Interviewer: What is the target?

Designer: Ribonuclease VapC from Pseudomonadota, possibly just one domain of the protein.

Interviewer: The target's sequence is: MPPDVLVDTGPLVALFNRDDPHHTRVSAWLAAQPGPLHTVEPVLAECAFFLPARLRGNLADLAARGVLQVHAPDRAGHARLAQLFHKYRDQDPDWADLALVWLAEQTGIRRIATLDVTDFSVYRIHGRSRFQLELLR

The starting binder, a 66-residue miniprotein, is: VDLNRNPEGLNPEEREELIEEYQEVAKEKSEELQPVYEELASQMRKAKDDSSFVKYAMIMMILLNL

Folding the sequences together gives this model.
């Protein structure tokens, strides 16, 4: 059963940047993933910041062709984000981080590809469940 | 992105032609990534639906810098 996975900024940057120290490991991991890849618009924006214009086009193509399933909160989703920012204020979380927590809550997907082990070890889905961190090691 | 390499909607012969072309390009690329190219080609051949094929093909195009 190929499980769905959430994708954070770090792995996307590593995929596009040959000189990233994680490039080979992330590329190999993605090649082995049979399931759908999910993310949120703030992750794309963060990734694009690090890419030249040509590669931003390639990133947009991943979304356009459904390789990345890109989600956005509705009004209730933004109310949930407000609660999450209040709860985790001491962690100084990025918008993209808590948008991924919201997405995990909406989809039930707990697997996440992230290079930010410290922060995602702290966050909880529905206040209870841990993220299953991929790309460890 | 090479627009002549659209991976969507390909029949089996077209899929195999694309895979073989990617593998030919891969021969000139990093030795470190050769196992990754081989895994992607294998996944593209195994893909049972268009969306899976497109996913692996797009990842391979990015890694091959096409």
């Amino acid at each position: 059963m190929p499980p769905d996975v959430l994708v954070d900024t770090g792995p996307l940057v590593a995929l596009f940047n040959r000189d990233d120290p994680h490039h080979t490991r992330v590329s190999a991991w993605l090649a082995a993933q049979p399931g759908p890849l999910h993310t949120v618009e703030p992750v794309l924006a963060e990734c694009a910041f690090f890419l030249p214009a040509r590669l931003r086009g390639n990133l947009a193509d991943l979304a356009a062709r459904g390789v990345l399933q890109v989600h956005a909160p509705d009004r209730a989703g933004h109310a949930r984000l407000a609660q999450l920012f209040h709860k985790y204020r001491d962690q100084d979380p990025d918008w993209a981080d808590l948008a991924l927590v919201w997405l995990a809550e909406q989809t039930g997907i707990r697997r996440i590809a992230t290079l930010d082990v410290t922060d995602f070890s702290v966050y909880r889905i529905h206040g209870r469940s841990r993220f299953q961190l991929e790309l460890l090691r | 992105v090479d627009l002549n390499r659209n991976p969507e909607g390909l029949n089996p012969e077209e899929r195999e032609e694309l895979i073989e072309e990617y593998q030919e390009v891969a021969k000139e690329k990093s030795e470190e990534l050769q196992p990754v190219y081989e895994e992607l080609a294998s996944q593209m051949r195994k893909a049972k639906d268009d969306s899976s094929f497109v996913k692996y093909a797009m990842i391979m195009m990015i890694l091959l810098n096409l």

Where does it sit?

Designer: On a mostly helical surface that includes the target's hydrophobic Leu15, Phe16 and Leu62, a stretch from Thr24 to Ala32, and the edge around Arg65. The binder meets it with its second and third helices and N-terminal loop. All structures and outcomes here come from computer prediction, with nothing measured at the bench.

Interviewer: What does the mutation M58I do to the binder?

Designer: The modelled interface improves, and this becomes the current lead. In the third helix, methionine lies against the target's Asp61, Leu62, Arg65 and Val67, while the shorter isoleucine reaches only the last two. Elsewhere, binder Asn65 loses a hydrogen bond to target Arg54, but binder Leu66 settles against target Phe16 and Leu55. That new packing may explain the gain.

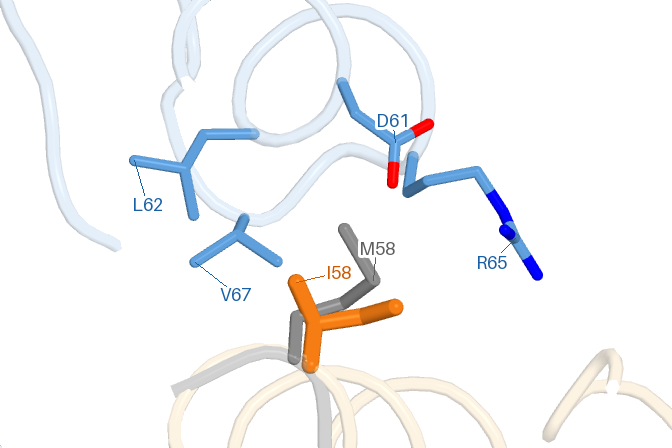
M58I is shown with target Asp61, Leu62, Arg65 and Val67, with the old side chain gray, the new one orange and target residues blue. Dashes in these pictures mark polar contacts in a single prediction; a bond that most other predictions lack is treated as absent in the text.

Interviewer: And V54T?

Designer: Predicted binding is essentially unchanged, so the current lead stays. Valine and the similarly shaped but polar threonine both merely graze target Arg65 from the third helix.

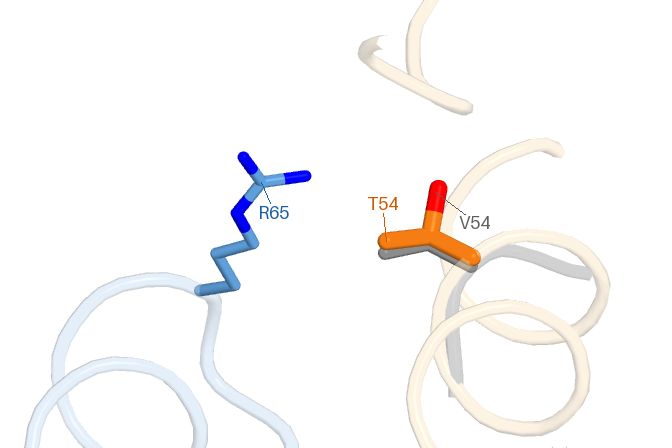
V54T is shown beside target Arg65.

Interviewer: How does E39D/L40V/M61E fare?

Designer: The calculation strongly disfavors it, and gives no reliable bound arrangement. In the current lead, second-helix Glu39 and Leu40 rest on target Ala31, while binder Met61 has no consistent contact. Shorter side chains might fall short of that alanine, and both replacements suit a helix less well, but the three mutations cannot be separated.

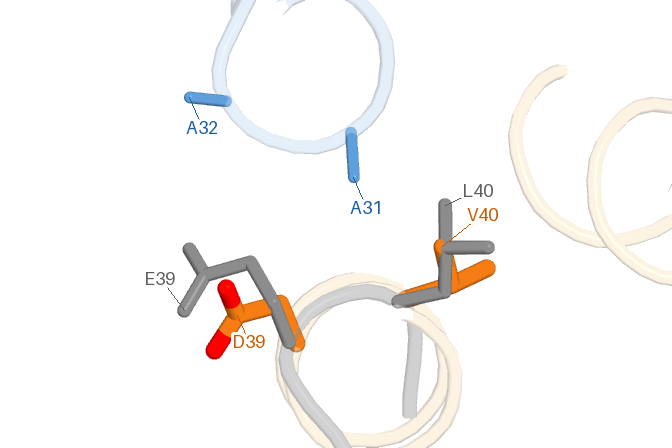
L40V and E39D are shown with target Ala31 and Ala32.

Interviewer: What about L3F/I58M/L66V?

Designer: The predicted effect is neutral, and none is kept. The restored Met58 regains target Asp61 and Leu62, while position 3 makes no lasting contact with either side chain. At the binder's tail, valine keeps the packing against target Phe16 and Leu55, but the backbone hydrogen bond to target Arg18 goes. Gains and losses may cancel.

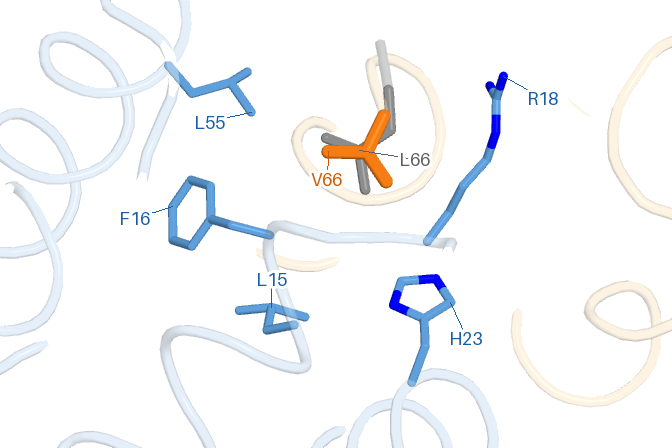
L66V is shown with target Leu15, Phe16, Arg18, His23 and Leu55.

Interviewer: What happens with L33K/L40M/L66M?

Designer: The modelled interface deteriorates sharply, leaving the binder's placement uncertain. All three leucines touch the target in the current lead: Leu33 at His23 and Thr24, Leu40 at Ala31, and Leu66 at Phe16 and Leu55. Putting a charge into a packed position is a plausible cause, though the methionines could contribute.

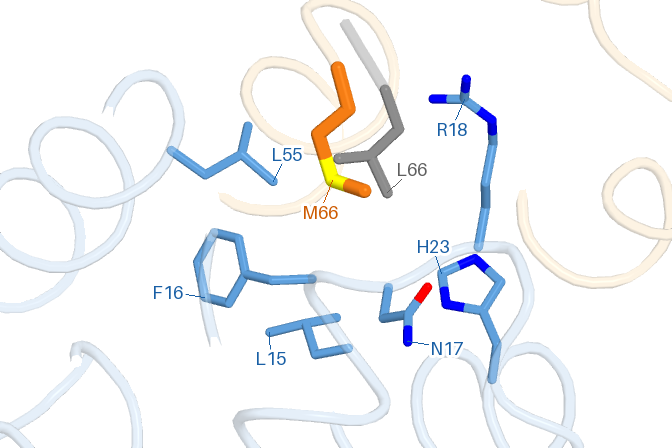
L66M is shown with target Leu15, Phe16, Arg18 and Leu55.

Interviewer: And N6H/L33K/L40K?

Designer: This is expected to hurt badly, and again no dependable complex emerges. It replaces the binder asparagine that hydrogen-bonds to target Arg65, and puts lysines where leucines cover target His23, Thr24 and Ala31. Both trials containing L33K also alter position 40, so neither singles it out.

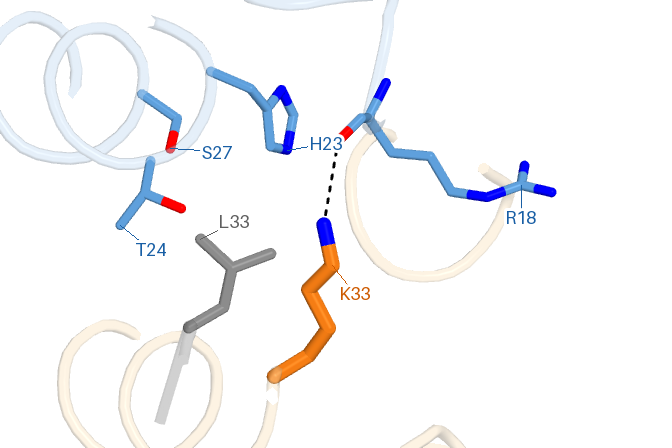
L33K is shown with target Arg18, His23, Thr24 and Ser27.

Interviewer: What comes of L3F/E39M/I58M?

Designer: Predicted binding is stronger, and all three enter the current lead. Binder Phe3 now touches target Asn58, Met39 covers target Ala32 as well as Ala31, and Met58 recovers its broad contact. Binder Gln43 also gains a hydrogen bond to the target's Ala31 backbone. Methionine plausibly suits two alanines better than glutamate does. However, the neutral trial with L3F and I58M also changed position 66, so E39M cannot take sole credit.

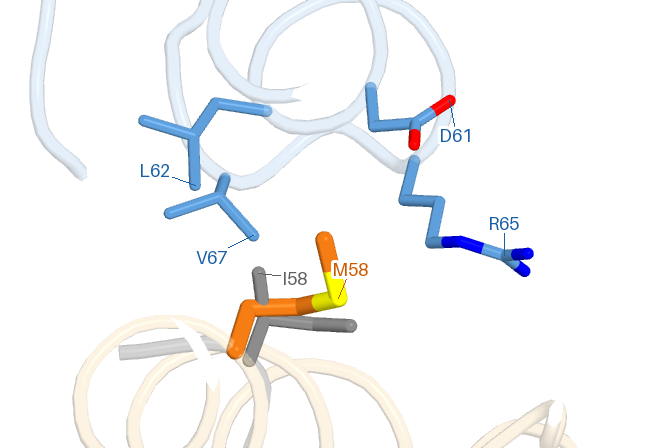
I58M is shown with target Asp61, Leu62, Arg65 and Val67.

Interviewer: How about P7L/E8N/Q43K?

Designer: The predicted effect is strongly negative. In the binder's loop, Leu7 leans on target Arg65 more than proline does, and two backbone hydrogen bonds to that arginine appear. But Glu8's salt bridge and Asn6's hydrogen bond to it vanish. Binder Lys43 bonds to the target backbone at Ala32 instead of Ala31. The lost charge pairing may matter, as may the loss of proline's rigidity.

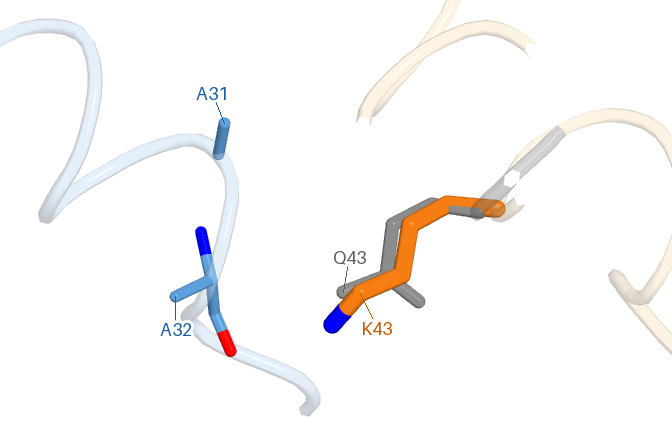
Q43K is shown with target Ala31 and Ala32.

Interviewer: What does E32R/Y56W/L66A give?

Designer: Weaker predicted binding. Binder Arg32 keeps the hydrogen bond to target Thr24 and adds one to the Arg18 backbone, but loses glutamate's packing on the threonine. Binder Trp56 trades tyrosine's hydrogen bond to the target's Gln33 backbone for contact with Ala31, Gln33 and Pro34. Binder Ala66 no longer reaches target Phe16 or Leu55. The additions apparently fail to repay the losses.

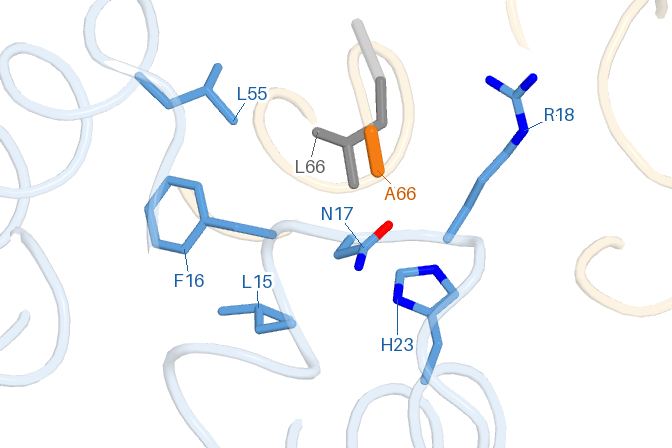
L66A is shown with target Leu15, Phe16, Arg18 and Leu55.

Interviewer: And L33P on its own?

Designer: It is heavily disfavored by the calculation. Leucine sits against target His23 and Thr24, whereas proline only brushes Thr24. Neighboring binder Glu32 leaves that threonine for a salt bridge with target Arg18, and binder Leu63 loses target Leu15. Proline lacks the backbone NH a helix needs, so it probably distorts the second helix besides removing packing.

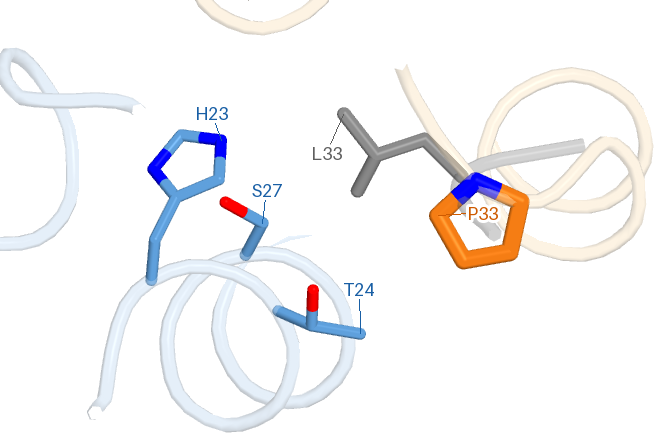
L33P is shown with target His23, Thr24 and Ser27.

Interviewer: What about E28T/V54T?

Designer: The pair is expected to help, and both join the current lead. Binder position 28, in the first helix, has no stable contact before or after, and Thr54 only skims target Arg65 and Val67, so local contacts don't explain it. The binder's loop does shift: Phe3 gains target Leu55, and the Asn4 and Arg5 backbones bond to target Arg65, replacing Asn6's hydrogen bond and Glu8's salt bridge. V54T alone is neutral in an earlier background, so the credit stays with the pair.

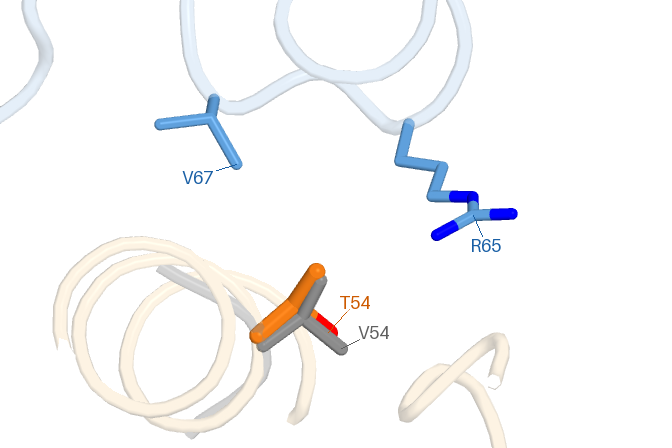
V54T is shown with target Arg65 and Val67.

Interviewer: How does E8D/V36D turn out?

Designer: Predicted binding is much weaker, with no trustworthy placement. In the current lead, Glu8 rests against target Arg65, and Val36 against target Ser27 and Ala28. Burying aspartate against those two small, uncharged residues would be costly, although shortening Glu8 could also contribute.

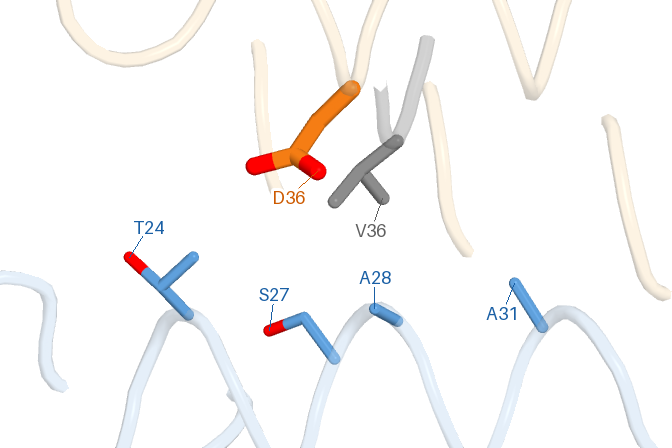
V36D is shown with target Thr24, Ser27, Ala28 and Ala31.

Interviewer: And V36Y?

Designer: The predicted effect is severely negative, and the binder's position is again unresolved. Valine fits close against target Ser27 and Ala28, where a tyrosine ring probably has no room. Together with the aspartate trial, this suggests a need for something compact and nonpolar.

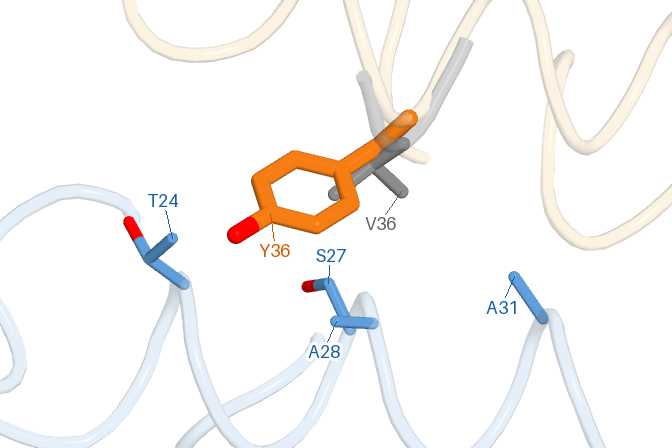
V36Y is shown with target Thr24, Ser27, Ala28 and Ala31.

Interviewer: What does I59V do?

Designer: The modelled interface deteriorates. Both side chains touch target Leu30 from the third helix, but valine has one carbon fewer and may fill the space less well. Farther away, binder Pro7 gains contact with target Arg65 while Asn4 loses its backbone bond there.

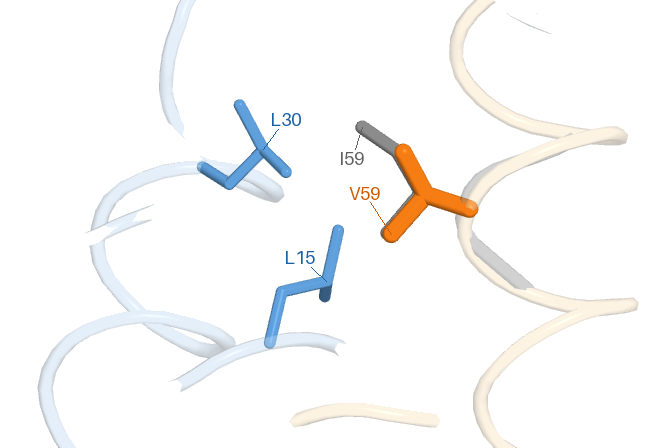
I59V is shown with target Leu15 and Leu30.

Interviewer: What about S52L/M58F?

Designer: The calculation disfavors it by a wide margin. Binder Leu52 makes fuller contact with target Pro34 than serine does, but Phe58 loses target Asp61 and Leu62. The binder's loop also gives up target Leu55 and its backbone bonds to Arg65. Isoleucine misses the same two residues yet is favored by the calculation earlier, so the ring's bulk or the loop's displacement seems a likelier cause, and S52L may share the blame.

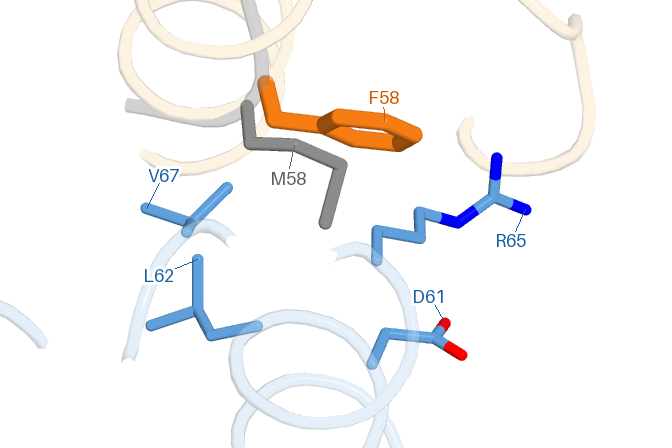
M58F is shown with target Asp61, Leu62, Arg65 and Val67.

Interviewer: And L63A?

Designer: It is expected to hurt considerably. Leucine reaches from the third helix to target Leu15 and Ser27, while alanine hardly meets His23 and Ser27, probably leaving a gap. The effects spread: binder Lys29 comes near the like-charged target Arg18, and binder Phe3 loses target Leu55 and Asn58.

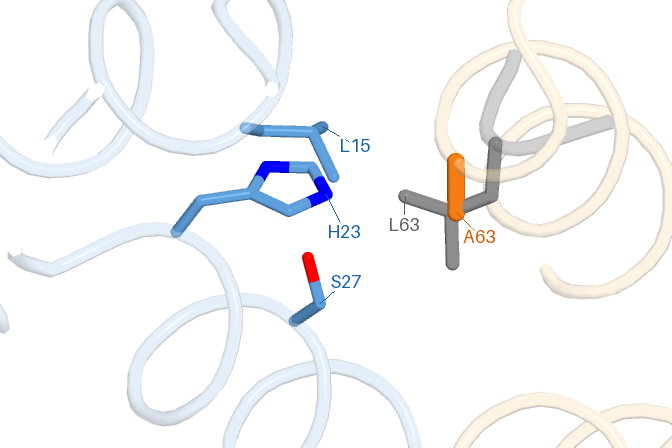
L63A is shown with target Leu15, His23 and Ser27.

Interviewer: What happens with K55I/L63I?

Designer: Predicted binding is far weaker. Binder Lys55 hydrogen-bonds to the target backbone at Gln33, Pro34 and Gly35, while its chain lies along Leu37 and Val67. Isoleucine touches target Pro36 and Val67 but cannot make those bonds. Binder Ile63 keeps target Ser27 but, like alanine, loses Leu15, and Phe3 again loses its contacts. Either mutation could be responsible.

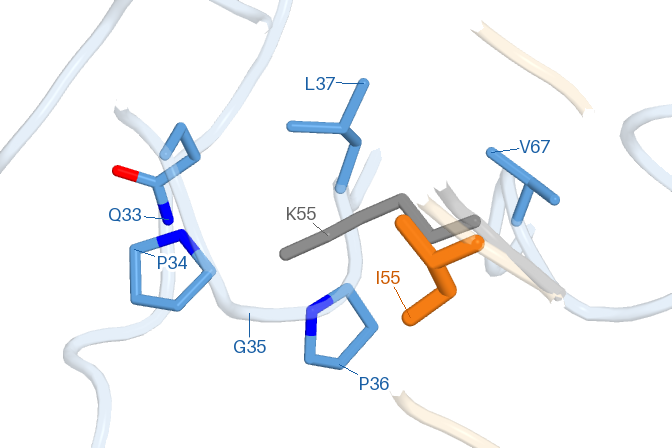
K55I is shown with target Gln33, Pro34, Gly35, Pro36, Leu37 and Val67.

Interviewer: Which design comes out best overall?

Designer: The one carrying L3F/E28T/E39M/V54T, with position 58 back at methionine. Its predicted binding is much stronger than the starting design's, and its interface is modelled with confidence.

Its sequence is: VDFNRNPEGLNPEEREELIEEYQEVAKTKSEELQPVYEMLASQMRKAKDDSSFTKYAMIMMILLNL

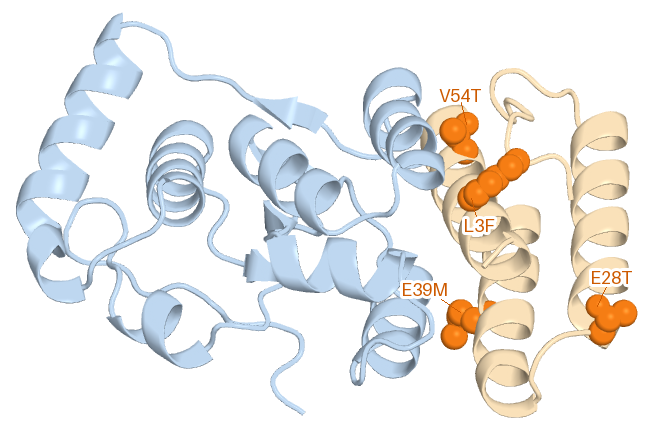
The final complex is shown with the target pale blue, the binder pale orange and the side chains that differ from the start as orange spheres.

Interviewer: So what does this target want from a binder?

Designer: The predictions favor closely fitted hydrophobic side chains on two helices. On the third, binder Ile59 meets target Leu30, and Ile62 and Leu63 meet Leu15, with Ile62 and the terminal Leu66 covering Phe16. Position 58 takes methionine or isoleucine beside target Arg65 and Val67. On the second helix, they favor Leu33 against target Thr24, compact Val36 against Ser27 and Ala28, and Met39 and Leu40 over Ala31.

Around that core, the best model keeps hydrogen bonds from binder Glu32 to target Thr24, and from Gln43, Lys55 and Tyr56 to the target backbone between Ala31 and Gly35. The binder's loop places aromatic Phe3 on target Leu55 and Asn58 and offers its backbone to Arg65.

The clearest things to avoid, according to single-mutation predictions, are proline at binder position 33, a large ring at 36, and smaller side chains at 59 or 63. With less certainty, since the mutations come in groups, the predictions also argue against charges at 33, 36 or 40, phenylalanine at 58, and giving up Lys55.